Reworking an antibody against an archaeal toxin, one trial at a time

The starting design is an antibody Fv, a heavy and a light variable domain that together present six loops. Its target is the cytotoxic translational repressor of a toxin-antitoxin stability system from Archaea, the toxin half of such a pair. Whether one design counts as binding better than another is judged here by computation on a modelled interface, and the structures are modelled too; nothing has been measured. Residues are numbered sequentially along each chain.

Target sequence: MSYNVLIAADAREYVSVLDEKSTRIVKENLRKLADDPYPRPKSGSGDQEKVVVDGEEIYRLHIGRTHTAFYDVLEGENEVRVVEIMDIDEAHRRYD

Starting design: VH: EVQLQESGPSLVKPSQTLSLTCSVTGDSGSKITVSWIRKFPGNKLEYMGYINAKGEPGYHPSLKSRISITRDTSKNQHYLQLSSVTTEDTATYYCANTKKGYWGEGTLVTVSA VL: DIVLTQSPATLSVTPGDSVSLSCRASQSVIFYRHWYQQKSHESPRLLIKYITTLASGIPSRFSGSGSGTDFTLSINSVETEDFGMYFCQQSYMDEKTFGGGTKLEIK

Structure prediction before any mutation:
Amino acid sequence: MSYNVLIAADAREYVSVLDEKSTRIVKENLRKLADDPYPRPKSGSGDQEKVVVDGEEIYRLHIGRTHTAFYDVLEGENEVRVVEIMDIDEAHRRYD
Amino acid sequence: EVQLQESGPSLVKPSQTLSLTCSVTGDSGSKITVSWIRKFPGNKLEYMGYINAKGEPGYHPSLKSRISITRDTSKNQHYLQLSSVTTEDTATYYCANTKKGYWGEGTLVTVSA
Amino acid sequence: DIVLTQSPATLSVTPGDSVSLSCRASQSVIFYRHWYQQKSHESPRLLIKYITTLASGIPSRFSGSGSGTDFTLSINSVETEDFGMYFCQQSYMDEKTFGGGTKLEIK
């Protein structure tokens, strides 16, 4: 099954200031969410994780050792919504 | 730091196009996202849209048919155009970078015959 | 569209009182919820981002909390400079909607 991956304004803003190489890397990694947005503890690569913040669930995708994308999965709409992207240090300060 | 200032006419007639300029000064002025927000006389705030550092705009769906947000990076200026205005568009208009908390002073635009 | 409903519309208090302002979202916005203050003749000022994080320079008497579709701004011991309008805002996707506002006024 394939999901429609939507990139929100805050995530597009993050990408908008990256160099061309980093932009391609981020976009390529986001595309894989179309096919497999859920973490797979036993068989997965370990780059996807469900995160709980203040009782709310969101998913995160680690892209290389630099970027972290936060995304929501809406099964009823067949959508993956990438809500924001930040560098890994900022992600740790805010969510870990 | 970054500073933003709105400018443009304070009075616009119905059916005309409202045109405002946001001048951005400070560090990388042309490299920030600029958003447009307006406050109606009843103290309601509306997020209108933005233009990001790559020059890609995004608009609130309720305004999508009438709004245009553009920029001129050589002048560090961002532009709001709202076509076919009515008296319901009377508001104080702000340009801002909401994520970093930088706001202009706002400019009141009255739409009146 | 995601609608943010604020209550109460007006809150009259004496300096030194502690208060809570409510905001309810019509659907989940996860933790992408923020609070702004706007005093007369000033631009909006970010107070709280992402439910609980104080913005730079904001006094610790302000705090945020919330779960599900509800979130709350609390002011512990209101000071005279705190009177004005308070707006919640959501930034989940591209629609960055604001709530209708709560006016905090002196009793």

The heavy chain sits over a helical part of the target. Heavy Thr33 hydrogen-bonds to target Glu13, heavy Tyr50 reaches Ala9 and Arg12, and heavy Asn52 and Lys54 rest against Ser16. The light chain covers a strand surface that is partly greasy and partly charged. Light Ile30, Phe31 and Tyr32 gather around target Ile58, light Arg33 pairs with the acid Glu56, and light Tyr50 meets Arg94. Light Tyr92, Met93, Asp94 and Lys96 complete the contact, with Asp94 pairing with Arg12 and Lys96 with Asp10.

Each trial changes the best design so far, called the baseline. A replacement is kept only if the result is a better predicted binder.

Trial 1 makes one replacement, heavy Lys54→Arg. The lysine lies in the second heavy loop and touches only Ser16 of the target. The new design is a better predicted binder and becomes the baseline. Arg54 hydrogen-bonds to the backbone of Val15 and Leu18 and to Thr23, although it also comes near Lys27, a like charge. Arginine's larger hydrogen-bonding group probably lets it hold more of this polar helix than lysine can.

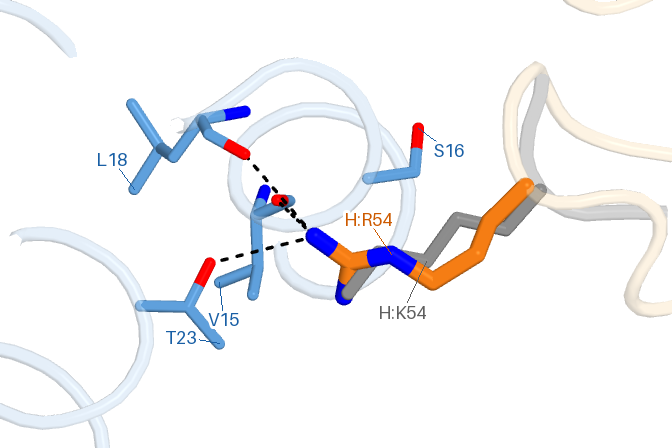
Heavy Lys54→Arg beside target Val15, Ser16, Leu18 and Thr23, with the old side chain gray, the new one orange and the target's residues blue. These views use one predicted model apiece and draw its polar contacts as dashes; some don't hold up in repeat predictions, and the text doesn't count them.

Trial 2 turns to the neighboring position with heavy Ala53→Ile. The alanine only grazes Ser16 and Val17. This is a poorer predicted binder, so the baseline stands. Ile53 does pack against Val17, but heavy Arg54 loses its hydrogen bonds to Val15 and Thr23, and heavy Asn52 leaves Ser16. The greasy gain may not repay those polar losses.

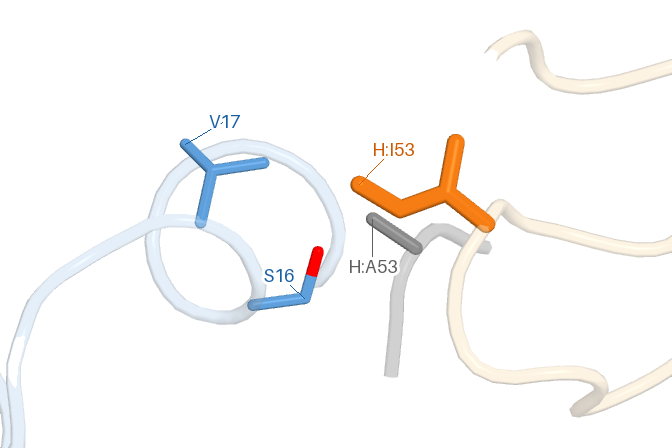
Heavy Ala53→Ile beside target Ser16 and Val17.

Trial 3 combines heavy Ala53→Ile with heavy Gly29→Asp. Gly29, in the first heavy loop, has no steady contact with the target. The pair is again a poorer predicted binder and is dropped. Ile53 now packs on both Ser16 and Val17, while Asp29 touches nothing steadily. The contacts do not explain the result.

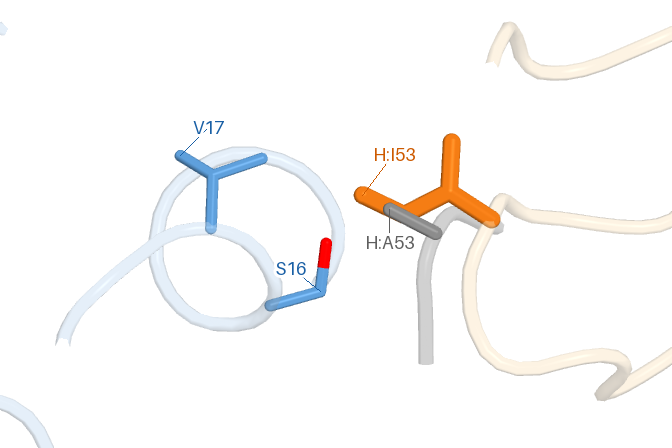
Heavy Ala53→Ile beside target Ser16 and Val17, from the design that also carries heavy Gly29→Asp.

Trial 4 makes three replacements: heavy Thr33→Val, light Tyr32→Phe and light Tyr50→His. Thr33 hydrogen-bonds to Glu13, Tyr32 packs on Ile58 and Val83 and hydrogen-bonds to Glu84, and Tyr50 packs on and hydrogen-bonds to Arg94. The result is about an equal predicted binder, so the baseline stays. Val33 and Phe32 keep the packing but lose the hydrogen bonds. His50 gains one to Glu84, and its backbone makes another to Arg94. Gains and losses may roughly cancel.

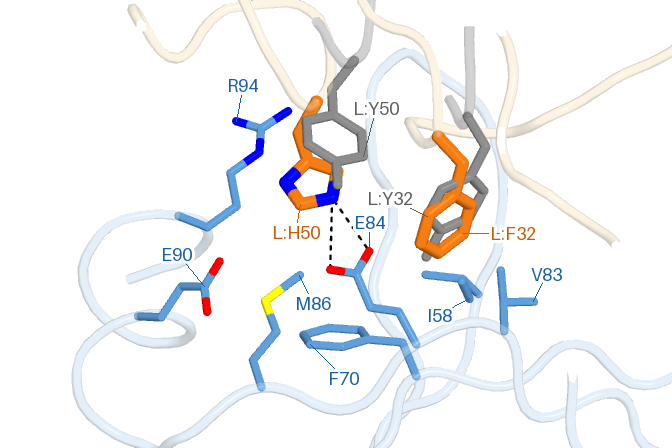
Light Tyr32→Phe and Tyr50→His beside target Ile58, Phe70, Val83, Glu84, Met86, Glu90 and Arg94.

Trial 5 brings together heavy Arg54→Thr, heavy Lys99→Gln and light Phe31→Gly. Arg54 holds the helix as described, Lys99 in the third heavy loop lies just within reach of Glu13, and Phe31 packs on Val53, Ile58 and Tyr95. The design is a poorer predicted binder and is set aside. Thr54 touches only Ser16, Gln99 still just grazes Glu13, and Gly31 has no steady contact. The binder's own heavy Glu56 gains a salt bridge with target Arg12. Lost reach and lost greasy surface are plausible causes, but the trial cannot separate them.

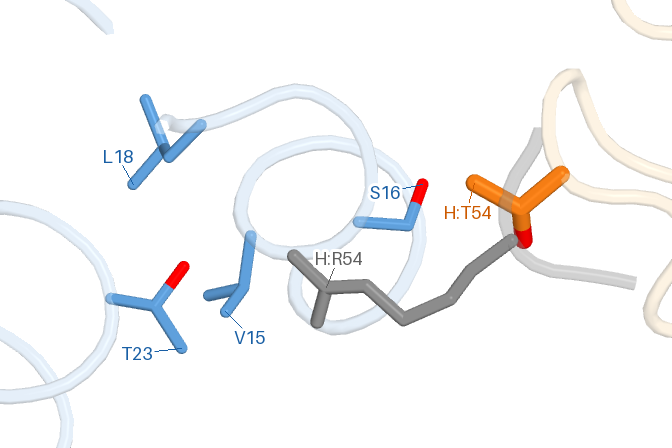
Heavy Arg54→Thr beside target Val15, Ser16, Leu18 and Thr23.

Trial 6 isolates the third heavy loop with heavy Lys99→Glu, where the lysine lies near target Glu13. This is a far poorer predicted binder. Glu99 sits close to Glu13, acid against acid, and charge repulsion is the likely reason.

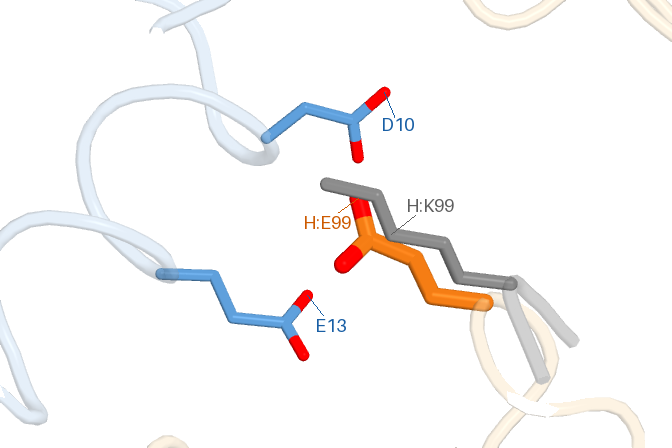
Heavy Lys99→Glu beside target Asp10 and Glu13.

Trial 7 returns to heavy Ala53→Ile, now together with light Phe31→Val. Ala53 grazes Ser16 and Val17, and Phe31 packs on Val53, Ile58 and Tyr95. The pair is a better predicted binder, and both replacements enter the baseline. Ile53 packs on Glu13 and Val17. Val31 keeps Val53 and Ile58 but gives up Tyr95. Elsewhere, heavy Lys99 forms a salt bridge with Glu84 and light Ile51 packs on Val53, while heavy Tyr50 loses its hydrogen bond to Arg12. Since Ile53 alone scored poorly in trial 2, the smaller light side chain may allow a better overall fit, though Val31 is never tried by itself.

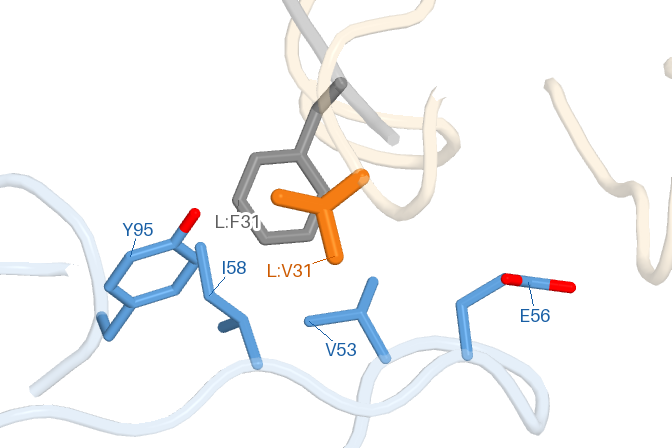
Light Phe31→Val beside target Val53, Glu56, Ile58 and Tyr95.

Trial 8 makes three replacements: heavy Asn52→Asp, light Ser91→Asp and light Glu95→Asp. Asn52 packs on Glu13, Ser91 grazes Val83, and Glu95 has no steady contact. The result is a better predicted binder, and all three are carried forward. Asp52 still packs on Glu13 despite the like charge, and the two light replacements contact the target no more than before. Heavy Lys99 adds a salt bridge with Asp10, which may help, but the direct contacts of the new residues do not explain the gain.

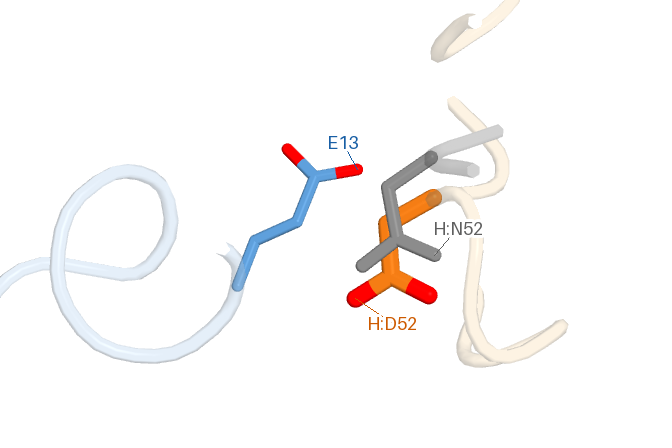
Heavy Asn52→Asp beside target Glu13.

Trial 9 puts charge at three places: heavy Ile53→Lys, light Ile30→Lys and light Tyr50→Glu. Ile53 packs on Glu13 and Val17 and makes a backbone hydrogen bond to Glu13, Ile30 packs on Ile58 and Asp72, and Tyr50 holds Arg94. This is a far poorer predicted binder. Lys30 pairs with Asp72 and Glu50 with Arg94, but Glu50 also sits near Glu84, and light Val31 no longer packs on Ile58. The new salt bridges apparently do not make up for the lost greasy contact.

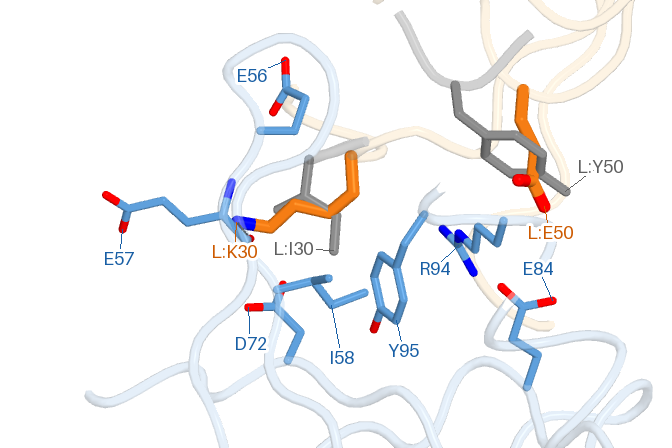
Light Ile30→Lys and Tyr50→Glu beside target Glu56, Glu57, Ile58, Asp72, Glu84, Arg94 and Tyr95.

Trial 10 reverses a charge with heavy Arg54→Asp. In the present baseline Arg54 packs on Ser16. The design is a poorer predicted binder. Asp54 forms a salt bridge with Arg12, and so does heavy Asp52, but Ile53 loses its backbone hydrogen bond to Glu13. Two acids sharing one arginine may gain little over one.

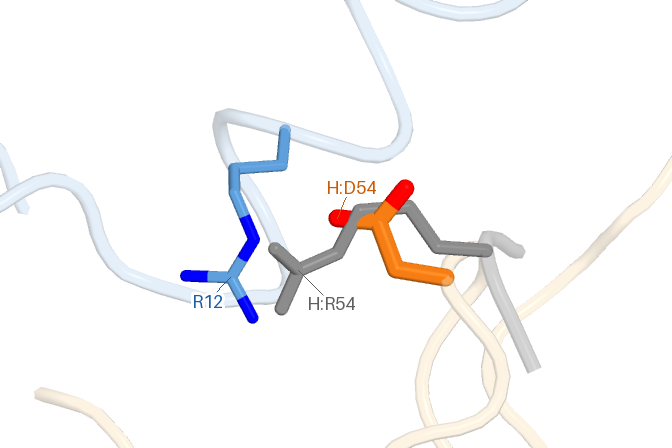
Heavy Arg54→Asp beside target Arg12, with the old binder laid onto the new pose.

Trial 11 is a subtle swap, light Ile30→Leu, at the residue packed on Ile58 and Asp72. It is a far poorer predicted binder. Leu30 touches the same two residues, so its own contacts do not explain the drop. Heavy Lys99 loses its salt bridge with Glu84, and light Asp91 comes near Asp10, a like charge. The differently branched side chain may disturb the fit.

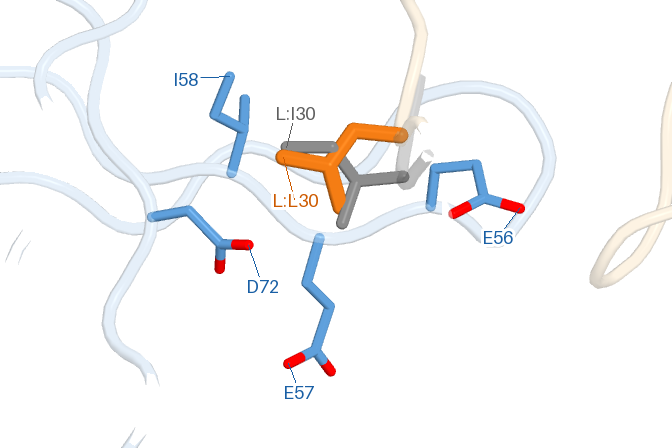
Light Ile30→Leu beside target Glu56, Glu57, Ile58 and Asp72.

Trial 12 makes light Tyr32→Val. The tyrosine packs on Ile58, Val83 and Glu84 and hydrogen-bonds to Glu84. The result is a far poorer predicted binder. Val32 only skims Val83 and Glu84, and the whole binder shifts on the target. Phe32 is tolerated in trial 4, so the aromatic ring probably matters more here than the hydroxyl.

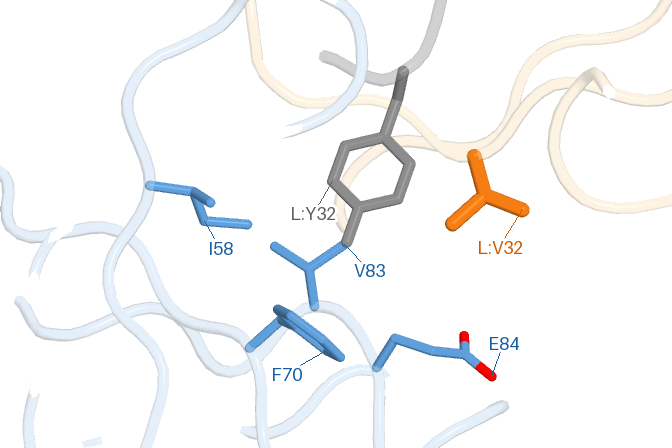
Light Tyr32→Val beside target Ile58, Phe70, Val83 and Glu84.

Trial 13 replaces three light residues: Val31→Asp, Arg33→Asn and Asp94→Asn. Val31 packs on Val53 and Ile58, Arg33 forms a salt bridge with Glu56, and Asp94 packs on Ala8 and Ala9 and hydrogen-bonds to the backbone of Ala9. This is a far poorer predicted binder, and the model does not place it reliably, so no new contacts can be read. Removing a positive charge and adding a negative one near Glu56 is a likely problem, though the three effects are not separated.

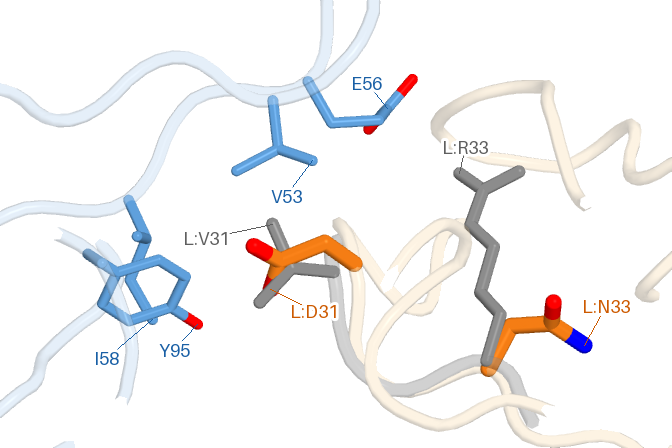
Light Val31→Asp and Arg33→Asn beside target Val53, Glu56, Ile58 and Tyr95, with the variant laid onto the earlier design's pose.

Trial 14 enlarges the third light loop with light Tyr92→Trp and Met93→Tyr. Tyr92 packs on Asp72 and Val83 and hydrogen-bonds to Asp72, and Met93 packs on Ala8, Arg81 and Val83. The pair is a far poorer predicted binder. Trp92 packs on Ile58 and Val83 but loses Asp72, while Tyr93 touches more residues than Met93 did. The binder shifts, and heavy Asp52 and Ile53 lose their hold on Glu13. The added bulk may force that movement.

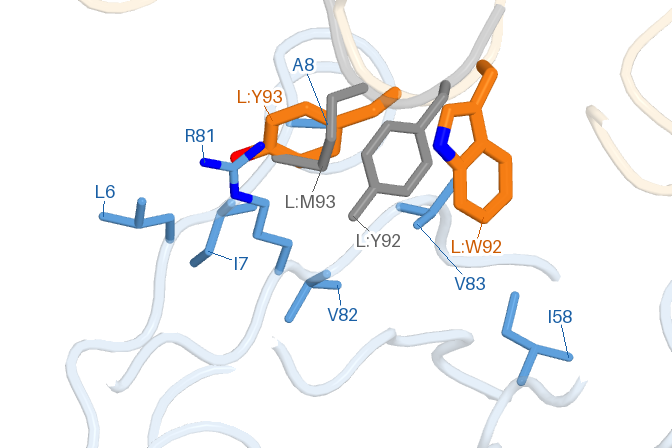
Light Tyr92→Trp and Met93→Tyr beside target Leu6, Ile7, Ala8, Ile58, Arg81, Val82 and Val83.

Trial 15 combines heavy Arg54→Lys, light Ile30→Met and light Asp94→Gly. Arg54 packs on Ser16, Ile30 on Ile58 and Asp72, and Asp94 holds Ala8 and Ala9. The result is a far poorer predicted binder. Lys54 and Met30 keep the same neighbors, but Gly94 merely brushes Ala9, and heavy Lys99 loses its salt bridge with Asp10. Glycine has no side chain to hold this spot, which may contribute.

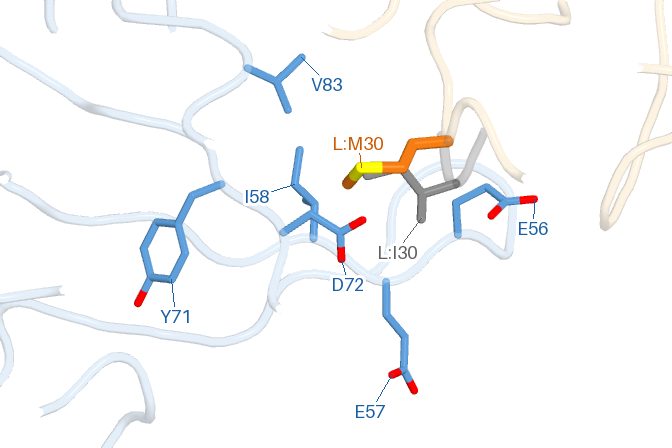
Light Ile30→Met beside target Glu56, Glu57, Ile58, Tyr71, Asp72 and Val83.

Trial 16 makes heavy Asp52→Pro, light Val31→Ala and light Asp91→Leu. Asp52 packs on Glu13, Val31 on Val53 and Ile58, and Asp91 grazes Val83. This is a far poorer predicted binder. Pro52 has no steady contact, Ala31 hardly meets Val53 and Glu56, and Leu91 gains little. Alanine is probably too small to fill the space at position 31, but the share of each replacement is unknown.

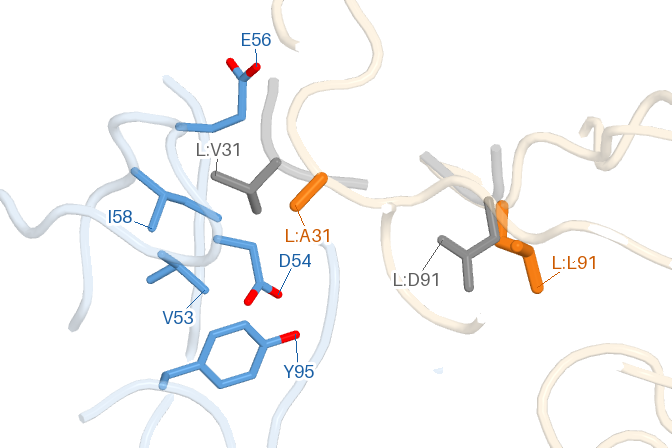
Light Val31→Ala and Asp91→Leu beside target Val53, Asp54, Glu56, Ile58 and Tyr95.

Trial 17 pairs heavy Asp52→Asn with light Arg33→His. Asp52 packs on Glu13, and Arg33 packs on and forms a salt bridge with Glu56. The result is a far poorer predicted binder, again without a reliable placement, so its contacts cannot be read. Histidine carries positive charge less dependably than arginine, which may weaken the pairing with Glu56, but the two replacements are not tested apart.

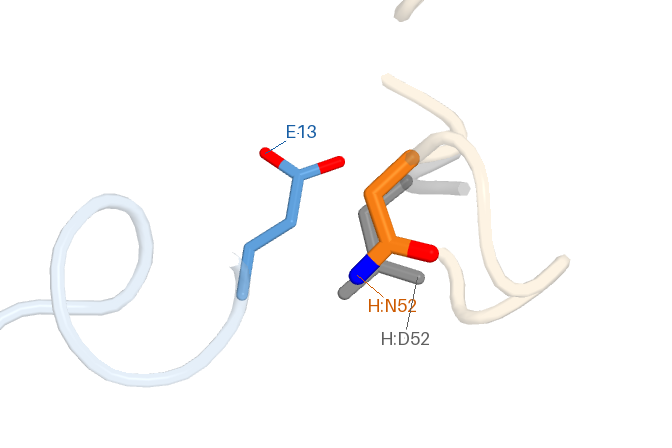
Heavy Asp52→Asn beside target Glu13, with the variant laid onto the earlier design's pose.

The best design overall is the one from trial 8. It carries heavy Asp52, Ile53 and Arg54 and light Val31, Asp91 and Asp95, and it is a far better predicted binder than the starting design.

Final design: VH: EVQLQESGPSLVKPSQTLSLTCSVTGDSGSKITVSWIRKFPGNKLEYMGYIDIRGEPGYHPSLKSRISITRDTSKNQHYLQLSSVTTEDTATYYCANTKKGYWGEGTLVTVSA VL: DIVLTQSPATLSVTPGDSVSLSCRASQSVIVYRHWYQQKSHESPRLLIKYITTLASGIPSRFSGSGSGTDFTLSINSVETEDFGMYFCQQDYMDDKTFGGGTKLEIK

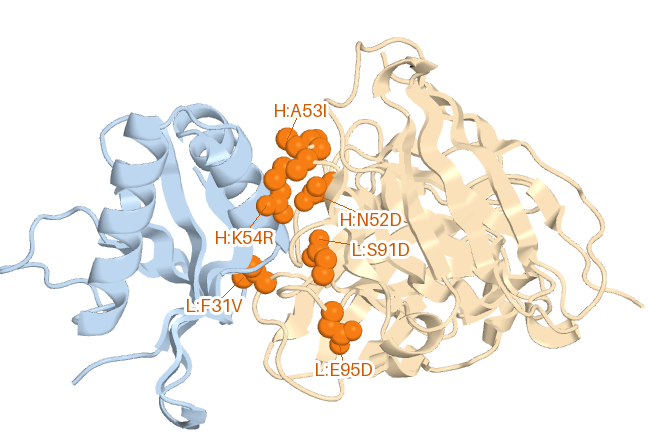
The whole final complex, with the target pale blue, the binder pale orange and the side chains that differ from the start shown as orange spheres.

What does this target want from a binder? Around target Val53 and Ile58, the predictions favor a snug greasy patch from the first light loop. Isoleucine at light 30 is the clearest case, since even leucine alone costs a great deal. Valine suits light 31 in the best design, while glycine, alanine and aspartate appear only in poorer combinations. Light 32 favors an aromatic ring.

Around this patch, charge matters. The predictions favor a positive side chain at heavy 99, facing Asp10, Glu13 and Glu84, and glutamate there is strongly disfavored. Arginine at light 33 suits Glu56, though its replacements were only tried in company. At heavy 54 arginine is favored over lysine in the starting context and over aspartate later.

In the third light loop, the predictions favor keeping Tyr92, Met93 and Asp94, though no single replacement there was isolated. Tyrosine at light 50 serves well, and histidine looks tolerable in combination. Heavy 53 depends on its surroundings: isoleucine hurts alone but belongs to the best design. Aspartate at heavy 52 also belongs there, for reasons the contacts leave open. The things to avoid are acids facing the target's acids, extra bulk in a loop that already fits, and trading greasy contact for a new salt bridge.